# Reading an antibody interface on a Streptomyces carrier domain

The target is a carrier domain-containing protein from Streptomyces, and the sequence here may be just one domain of it. The binding site covers the end of a helix, the acidic loop that follows, and a lysine on another helix.

Target sequence: MTPPVRAMTDQVRAAWIEVLGHDDFDDDTPFIEAGGHSLKATQVLIRLRRKLGVRLPNRLFFDHPTVRELAAAVERAAATSPLA

The binder is an antibody Fv with a heavy chain (HC) and a light chain (LC), each numbered sequentially.

Starting design: VH: EVQLVESGPALVKPTQTLTLTCSFSGFSPSTAVVRVSWIRQPPGKALEWLALININPDFEYITYSSSLKTRLTISKDTSKSQVVLTMTNMDPVDTATYYCARRVLEPETGITRLDLWGRGTLVTVSS VL: QPVLTQPPSASGTPGQRVTISCSGSSSDLEDYYVSWYQQVPGTAPKLLIYGDDERPSGVPDRFSGSKSATSASLAISGLQSEDEADYYCAAKQPRRRSYIVFGGGTKLTVL

Structure prediction before any mutation:
């Protein structure tokens, strides 16, 4: 039996943890407050593109700086522009 | 071979500063998933978590037990594959076996575990 | 942080199934992952269970874990004399500070 597809918030949160090296934040914590900066934001997007196979614009993270907001934005991007 | 080894003095006097070194080998730092914690156990008593440090040189995450944080400092020397813990103002109640352990964080779930422990080093604080 | 309460002792005979409980205050464990550690006297602790019910490689499947909102349990089936040890539960809340809280430990005697 295949395990369920992980919710987008779980996948975004995992990417943050991998890039920040800790999990000391909640889904509404701004990336900067969790210890993020622009270079790490790029690393998050690279991981999400690779894991999801979805085109994500570079500006997506700046417009949606929390796990919750970014996950919603990634879901919208995946629904409208999946990689073929 | 994967291991951690604690080293430091077996005996300290009250008020002295304790310095313990954790030498690790057989595993390399990864991005987010591998850290080192210190845990102590007074003779015949329960385990008590002390501190955590991310051993990857690209990360600066450190945290301490809230009750002991004013007495603890943790650092790393990545060139020697070592983690160092200092504890100030030692008291006889701090007599314990001190362990370092590998602490793994699973990013997908947030699950952590202490999956590899050193043998421990007994530190006695004379009265 | 939760206070984790374990019975100070437990016992069983070879072949039996024994459970060791780990209780938190109301709803304390719902948001936590629980781990279990075995400590043979004079040795370092060894991870038995993490993530409430997951076994690391090399731990026999006769060890199992479970958790409810306020308590967790370690079960040992097919009890063997080498299972005589101290057992500690531990809890960590994901996405919060990196603290780990340990229970007081349970001394298991194999009769």
């Amino acid at each position: 039996m295949t395990p369920p597809v992980r919710a987008m918030t779980d996948q975004v949160r995992a990417a943050w943890i991998e890039v920040l090296g800790h999990d000391d934040f909640d889904d509404d914590t701004p990336f900067i407050e969790a210890g993020g900066h622009s270079l790490k934001a790029t690393q998050v997007l690279i991981r999400l593109r690779r894991k999801l196979g979805v085109r994500l614009p570079n500006r997506l993270f700046f417009d949606h700086p929390t796990v919750r907001e970014l996950a919603a934005a990634v879901e919208r991007a995946a629904a409208t522009s999946p990689l073929a | 071979e994967v291991q951690l080894v604690e080293s430091g003095p077996a005996l300290v006097k009250p008020t002295q500063t304790l310095t313990l070194t954790c030498s690790f080998s057989g595993f390399s730092p990864s991005t987010a998933v591998v850290r080192v914690s210190w845990i102590r156990q007074p003779p015949g008593k329960a385990l008590e978590w002390l501190a955590l440090i991310n051993i990857n040189p690209d990360f600066e995450y450190i945290t301490y037990s809230s009750s002991l944080k004013t007495r603890l400092t943790i650092s790393k020397d990545t060139s020697k594959s070592q983690v160092v813990l200092t504890m100030t103002n030692m008291d006889p109640v701090d007599t314990a076996t001190y362990y370092c352990a590998r602490r793994v964080l699973e990013p997908e779930t947030g699950i952590t575990r202490l999956d590899l422990w050193g043998r421990g080093t007994l530190v006695t604080v004379s009265s | 942080q939760p206070v984790l309460t374990q019975p100070p002792s437990a016992s069983g005979t070879p072949g039996q199934r024994v459970t060791i409980s780990c209780s938190g205050s109301s709803s304390d464990l719902e948001d936590y992952y629980v781990s279990w550690y075995q400590q043979v006297p004079g040795t370092a602790p060894k991870l038995l269970i993490y993530g409430d019910d997951e076994r690391p490689s090399g731990v026999p499947d006769r060890f199992s874990g479970s958790k409810s909102a306020t308590s967790a349990s370690l079960a040992i089936s097919g009890l063997q004399s080498e299972d005589e040890a101290d057992y500690y539960c531990a809890a960590k809340q994901p996405r919060r500070r990196s603290y780990i809280v340990f229970g007081g430990g349970t001394k298991l005697t194999v009769l």

All structures and outcomes here are model predictions, and none comes from an experiment. Each variant is made from, and compared with, the best design so far, called the working design.

At the start, HC CDR-H2 faces target V19 to D24, HC CDR-H3 lies across the target helix from A14 to E18 and reaches the loop, and LC CDR-L3 meets target R13 and D23.

## CDR-H1 and CDR-H2 beside the target loop

Would HC Y61W count as an affinity-maturing change? No, predicted affinity stays flat. The CDR-H2 tyrosine rests against target H22 and D24 and hydrogen-bonds to D24. Tryptophan does the same and also reaches target A34. HC T63 and LC S98 gain hydrogen bonds to target D24, and LC R96 a salt bridge to target D26, yet the extra contacts bring no advantage. Tyrosine stays.

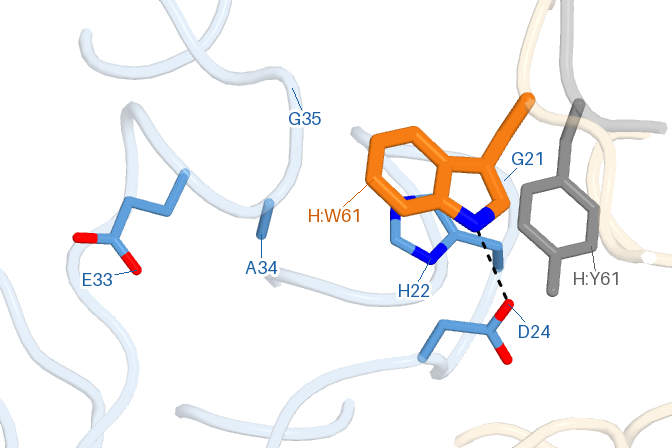
HC Y61W near target G21, H22, D24 and A34, with the old side chain gray, the new one orange and target residues blue. In every panel, a dashed line is a polar contact in that particular model; only those that persist from model to model count as bonds in the text.

What would you expect from HC R35K? Expect much weaker binding, with no reliable pose in the model. This CDR-H1 arginine only grazes target G21 and H22, and lysine keeps its positive charge. Such faint contacts do not explain so large a loss, and the mutation is dropped.

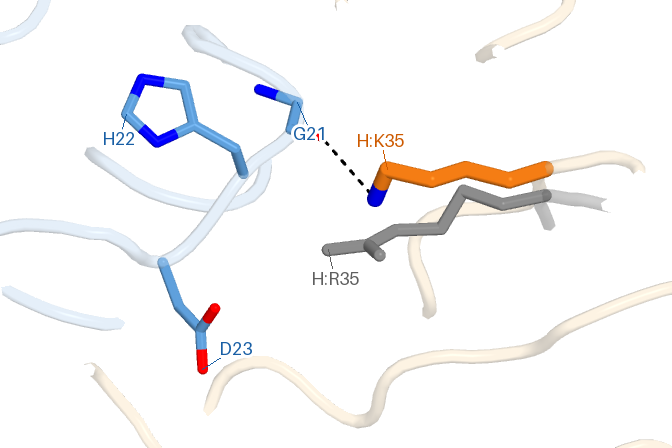
HC R35K with target G21, H22 and D23.

True or false: HC D58G would outperform the working design? True, it is predicted to bind better. Aspartate and glycine at this CDR-H2 position both only brush target K40, so the contacts offer no explanation. Glycine may let the loop bend more comfortably, or losing a negative charge may help near an acidic site. HC D58G joins the working design.

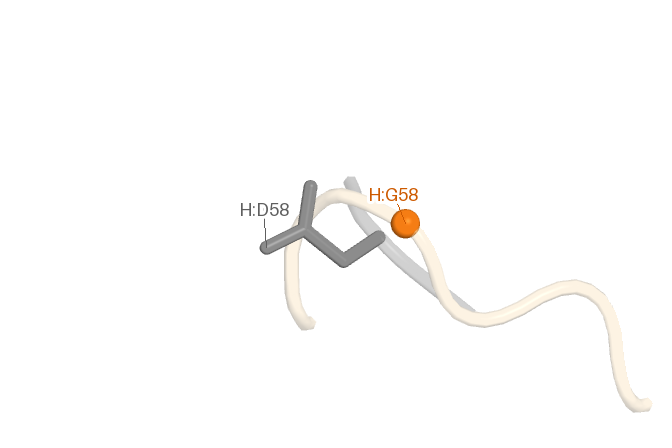
HC D58G, with no target residue near enough to draw.

Would HC N54R mature affinity? No, it sharply erodes predicted affinity, and the model cannot settle on a pose. The CDR-H2 asparagine hydrogen-bonds to the backbone of target G21. Glycine leaves its backbone open to a short polar partner, and arginine is probably too long for that space. Asparagine stays.

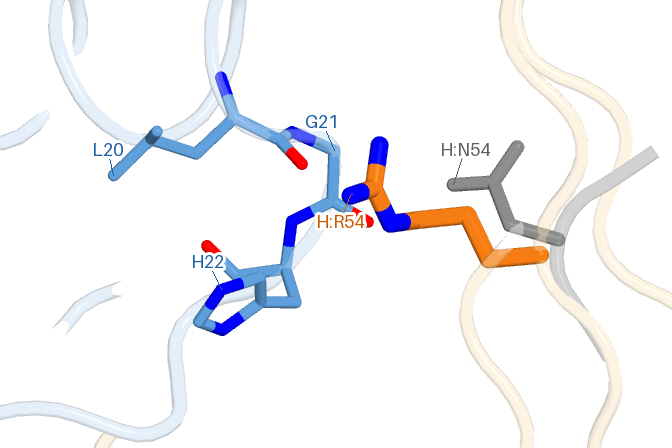
HC N54R, with the variant laid onto the earlier design's pose, beside target L20, G21 and H22.

What should happen with HC R35S? Expect stronger binding, according to the model. Arginine now just skims target G21, and serine makes no lasting contact. Since lysine fared badly here before HC D58G was added, a small neutral residue may suit this spot better than a long charged one, although the contacts cannot establish why. HC R35S is carried forward.

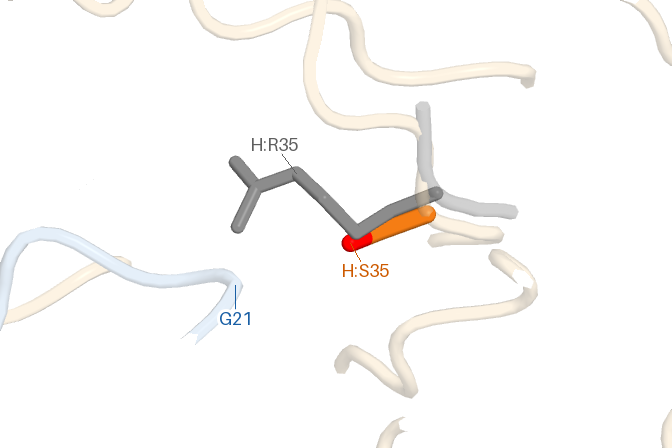
HC R35S with target G21.

## The light-chain loops

True or false: LC D28N would beat the working design? False, the two are predicted to tie. Neither aspartate nor asparagine at this CDR-L1 position holds a contact with the target, so the charge is probably too remote to matter. Aspartate stays.

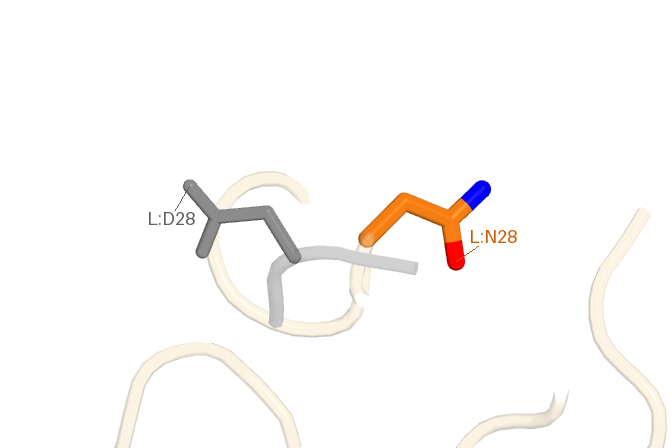
LC D28N, with no target residue within drawing range.

Is LC S98K an affinity-maturing change? No, it lowers predicted affinity. The CDR-L3 serine lightly touches target D23 and D24. A lysine might seem a natural partner for these acids, but it makes no stable contact with the target. Opposite charges evidently need suitable geometry as well, and serine is kept.

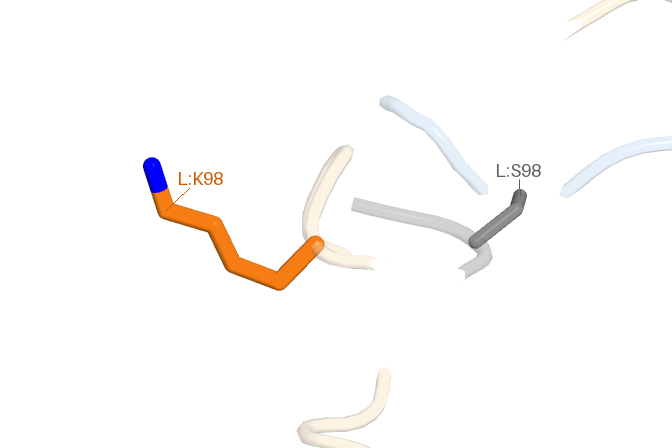
LC S98K, with the old binder laid onto the new pose and no target residue near enough to draw.

What would you expect from LC R95S? Expect roughly unchanged binding in the model. The CDR-L3 arginine lies against target R13, despite their like charges, and makes a backbone hydrogen bond with target D23. Serine instead hydrogen-bonds to target D24. LC K92 gains packing and a hydrogen bond at target D23, LC Y99 also bonds to D23, and HC F59 loses target V19. The gains and losses seem to cancel, so arginine stays.

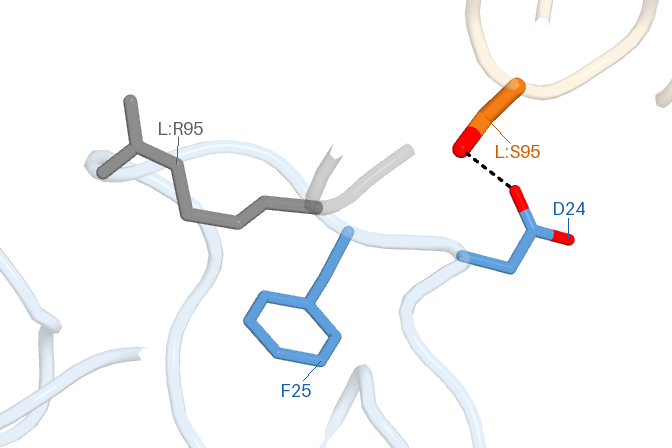
LC R95S, with the old binder laid onto the new pose, beside target D24 and F25.

## CDR-H2 and CDR-H3 around the helix end

True or false: HC Y61L would outperform the working design? False, it is predicted to do far worse, and no dependable pose emerges. Leucine lacks both the ring that tyrosine sets against target H22 and the hydroxyl that can bond to target D24. Because tryptophan was tolerated, the position appears to need an aromatic side chain, perhaps one that donates a hydrogen bond. Tyrosine stays.

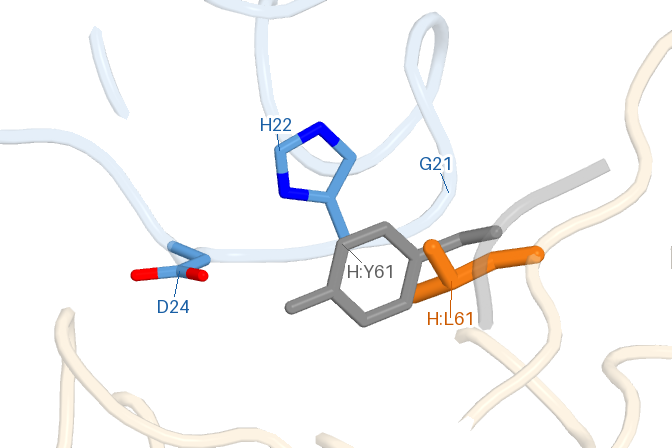
HC Y61L with target G21, H22 and D24.

Would HC L105V mature affinity? No, predicted affinity falls steeply. The CDR-H3 leucine nestles against target I17, H22 and D23, whereas the shorter valine reaches only D23, and the pose shifts. HC N54 loses its bond to target G21, and HC F59 leaves target V19 and L20 for G35. A new hydrogen bond from HC T63 to target D24 and a salt bridge from HC R103 to target D23 do not compensate. Leucine's reach likely anchors the pose, and it is kept.

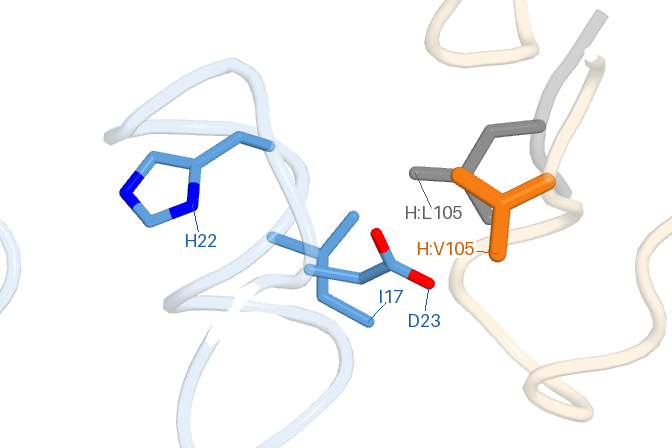
HC L105V with target I17, H22 and D23.

What would HC E108D do? Expect about the same predicted binding. The CDR-H3 glutamate forms salt bridges with target R6 and K51 while sitting near the like-charged target E18. The shorter aspartate loses the bridges and remains near E18, while LC R96 gains a backbone-to-backbone hydrogen bond with target D23. The bridges seem dispensable, but with no gain, glutamate stays.

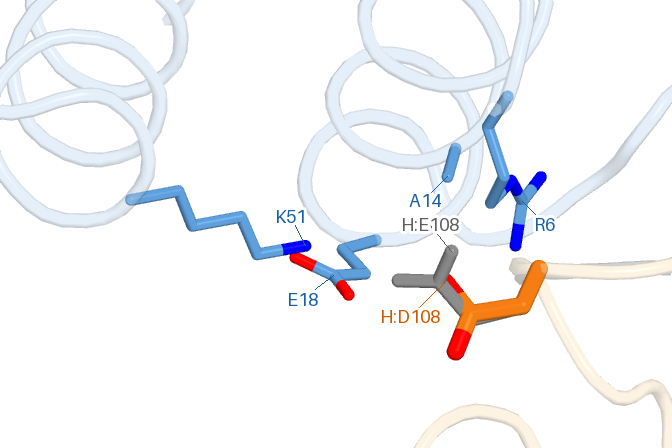
HC E108D with target R6, A14, E18 and K51.

True or false: HC F59L would outperform the working design? True, it is predicted to bind better. The CDR-H2 phenylalanine covers target V19, L20 and G21, while leucine touches only G21. HC N54 now also presses against G21, and LC R96 gains a backbone-to-backbone hydrogen bond with target D23. The smaller side chain may let its neighbours sit closer to the target loop. HC F59L joins the working design.

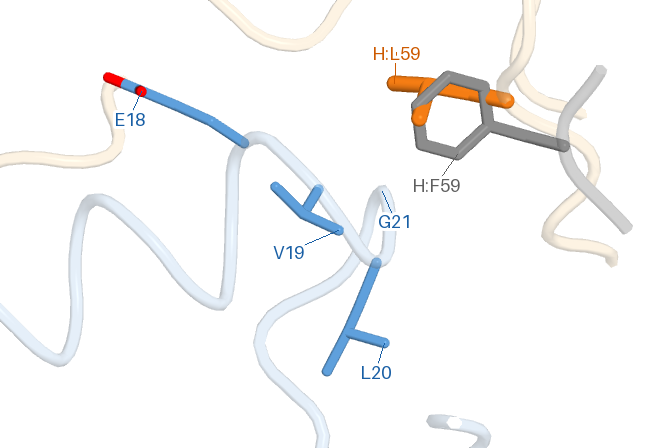
HC F59L with target E18, V19, L20 and G21.

## The periphery and the helix face

Does LC L29I mature affinity? No, predicted affinity holds level. Neither hydrophobic side chain at this CDR-L1 position keeps contact with the target. The backbone bond between LC R96 and target D23 disappears without evident cost, so it probably does not explain the HC F59L gain alone. Leucine stays.

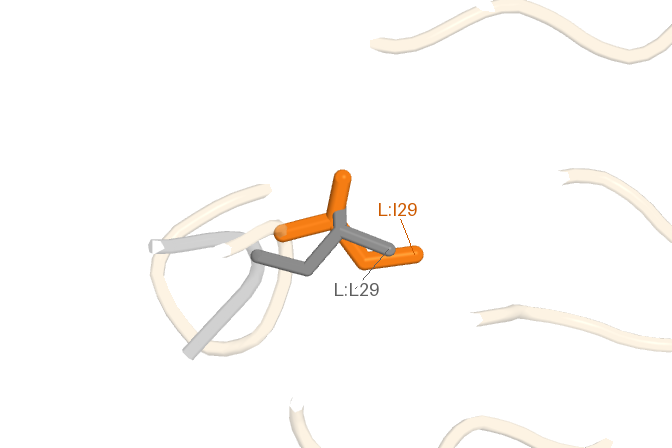
LC L29I, with no target residue close enough to show.

What would you expect from HC P107E? Expect weaker binding, by the model's estimate. The CDR-H3 proline sits against target A14, I17 and E18. Glutamate keeps A14 and I17 but brings a negative charge close to E18. That repulsion, perhaps along with the loss of proline's rigidity, is a plausible cause. Proline is kept.

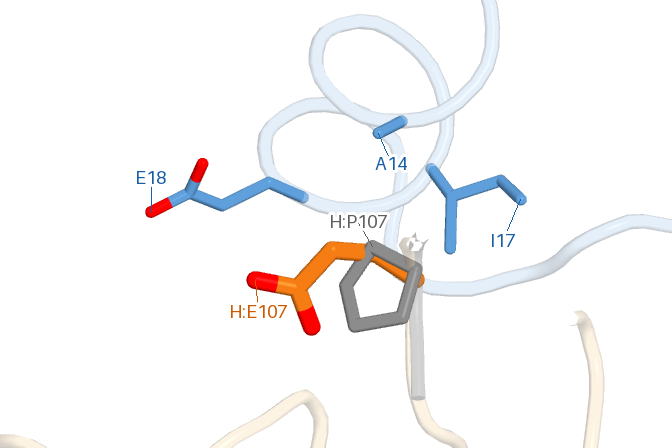
HC P107E with target A14, I17 and E18.

True or false: LC P56H would beat the working design? False, the prediction is a tie. Neither proline nor histidine at this CDR-L2 position engages the target, which fits the neutral result. Proline stays.

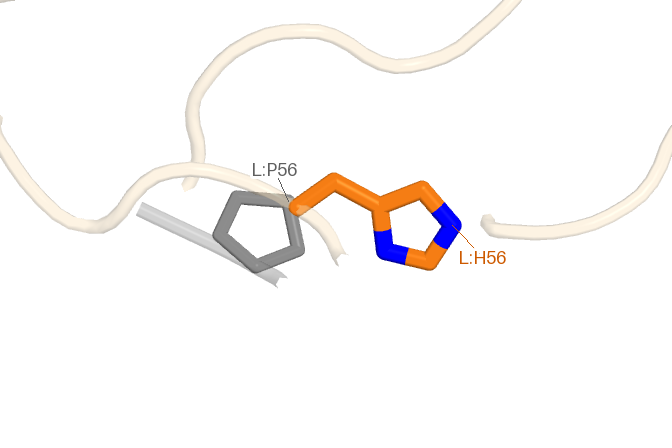
LC P56H, with no target residue near enough to draw.

## The whole interface

The best design overall carries HC R35S + D58G + F59L. It is predicted to bind far better than the starting design, with a confidently modelled interface.

Final design: VH: EVQLVESGPALVKPTQTLTLTCSFSGFSPSTAVVSVSWIRQPPGKALEWLALININPGLEYITYSSSLKTRLTISKDTSKSQVVLTMTNMDPVDTATYYCARRVLEPETGITRLDLWGRGTLVTVSS VL: QPVLTQPPSASGTPGQRVTISCSGSSSDLEDYYVSWYQQVPGTAPKLLIYGDDERPSGVPDRFSGSKSATSASLAISGLQSEDEADYYCAAKQPRRRSYIVFGGGTKLTVL

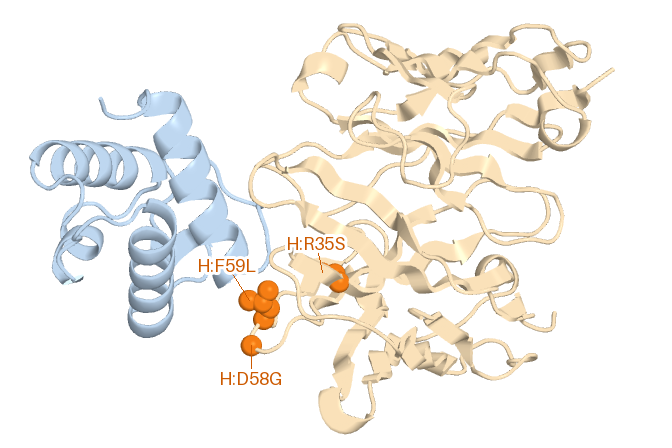
The whole final complex, with the target pale blue, the binder pale orange and side chains that differ from the start as orange spheres.

The predictions favor a close fit around target I17 and G21 to D23. HC L105 needs leucine's reach to span I17, H22 and D23. HC N54 supplies a short polar group for the G21 backbone, with HC V33 and L59 alongside. HC 61 wants an aromatic ring against target H22, and HC P107 gives a compact, uncharged surface for the helix. LC K92 pairs with target D23, whereas the side-chain contacts of LC R95 and HC E108 appear replaceable.

Around this core, the predictions favor smaller residues: serine at HC 35, glycine at HC 58 and leucine at HC 59. They argue against lysine at HC 35 or LC 98, arginine at HC 54, a shorter side chain at HC 105, losing the ring at HC 61, and an acid at HC 107 facing target E18.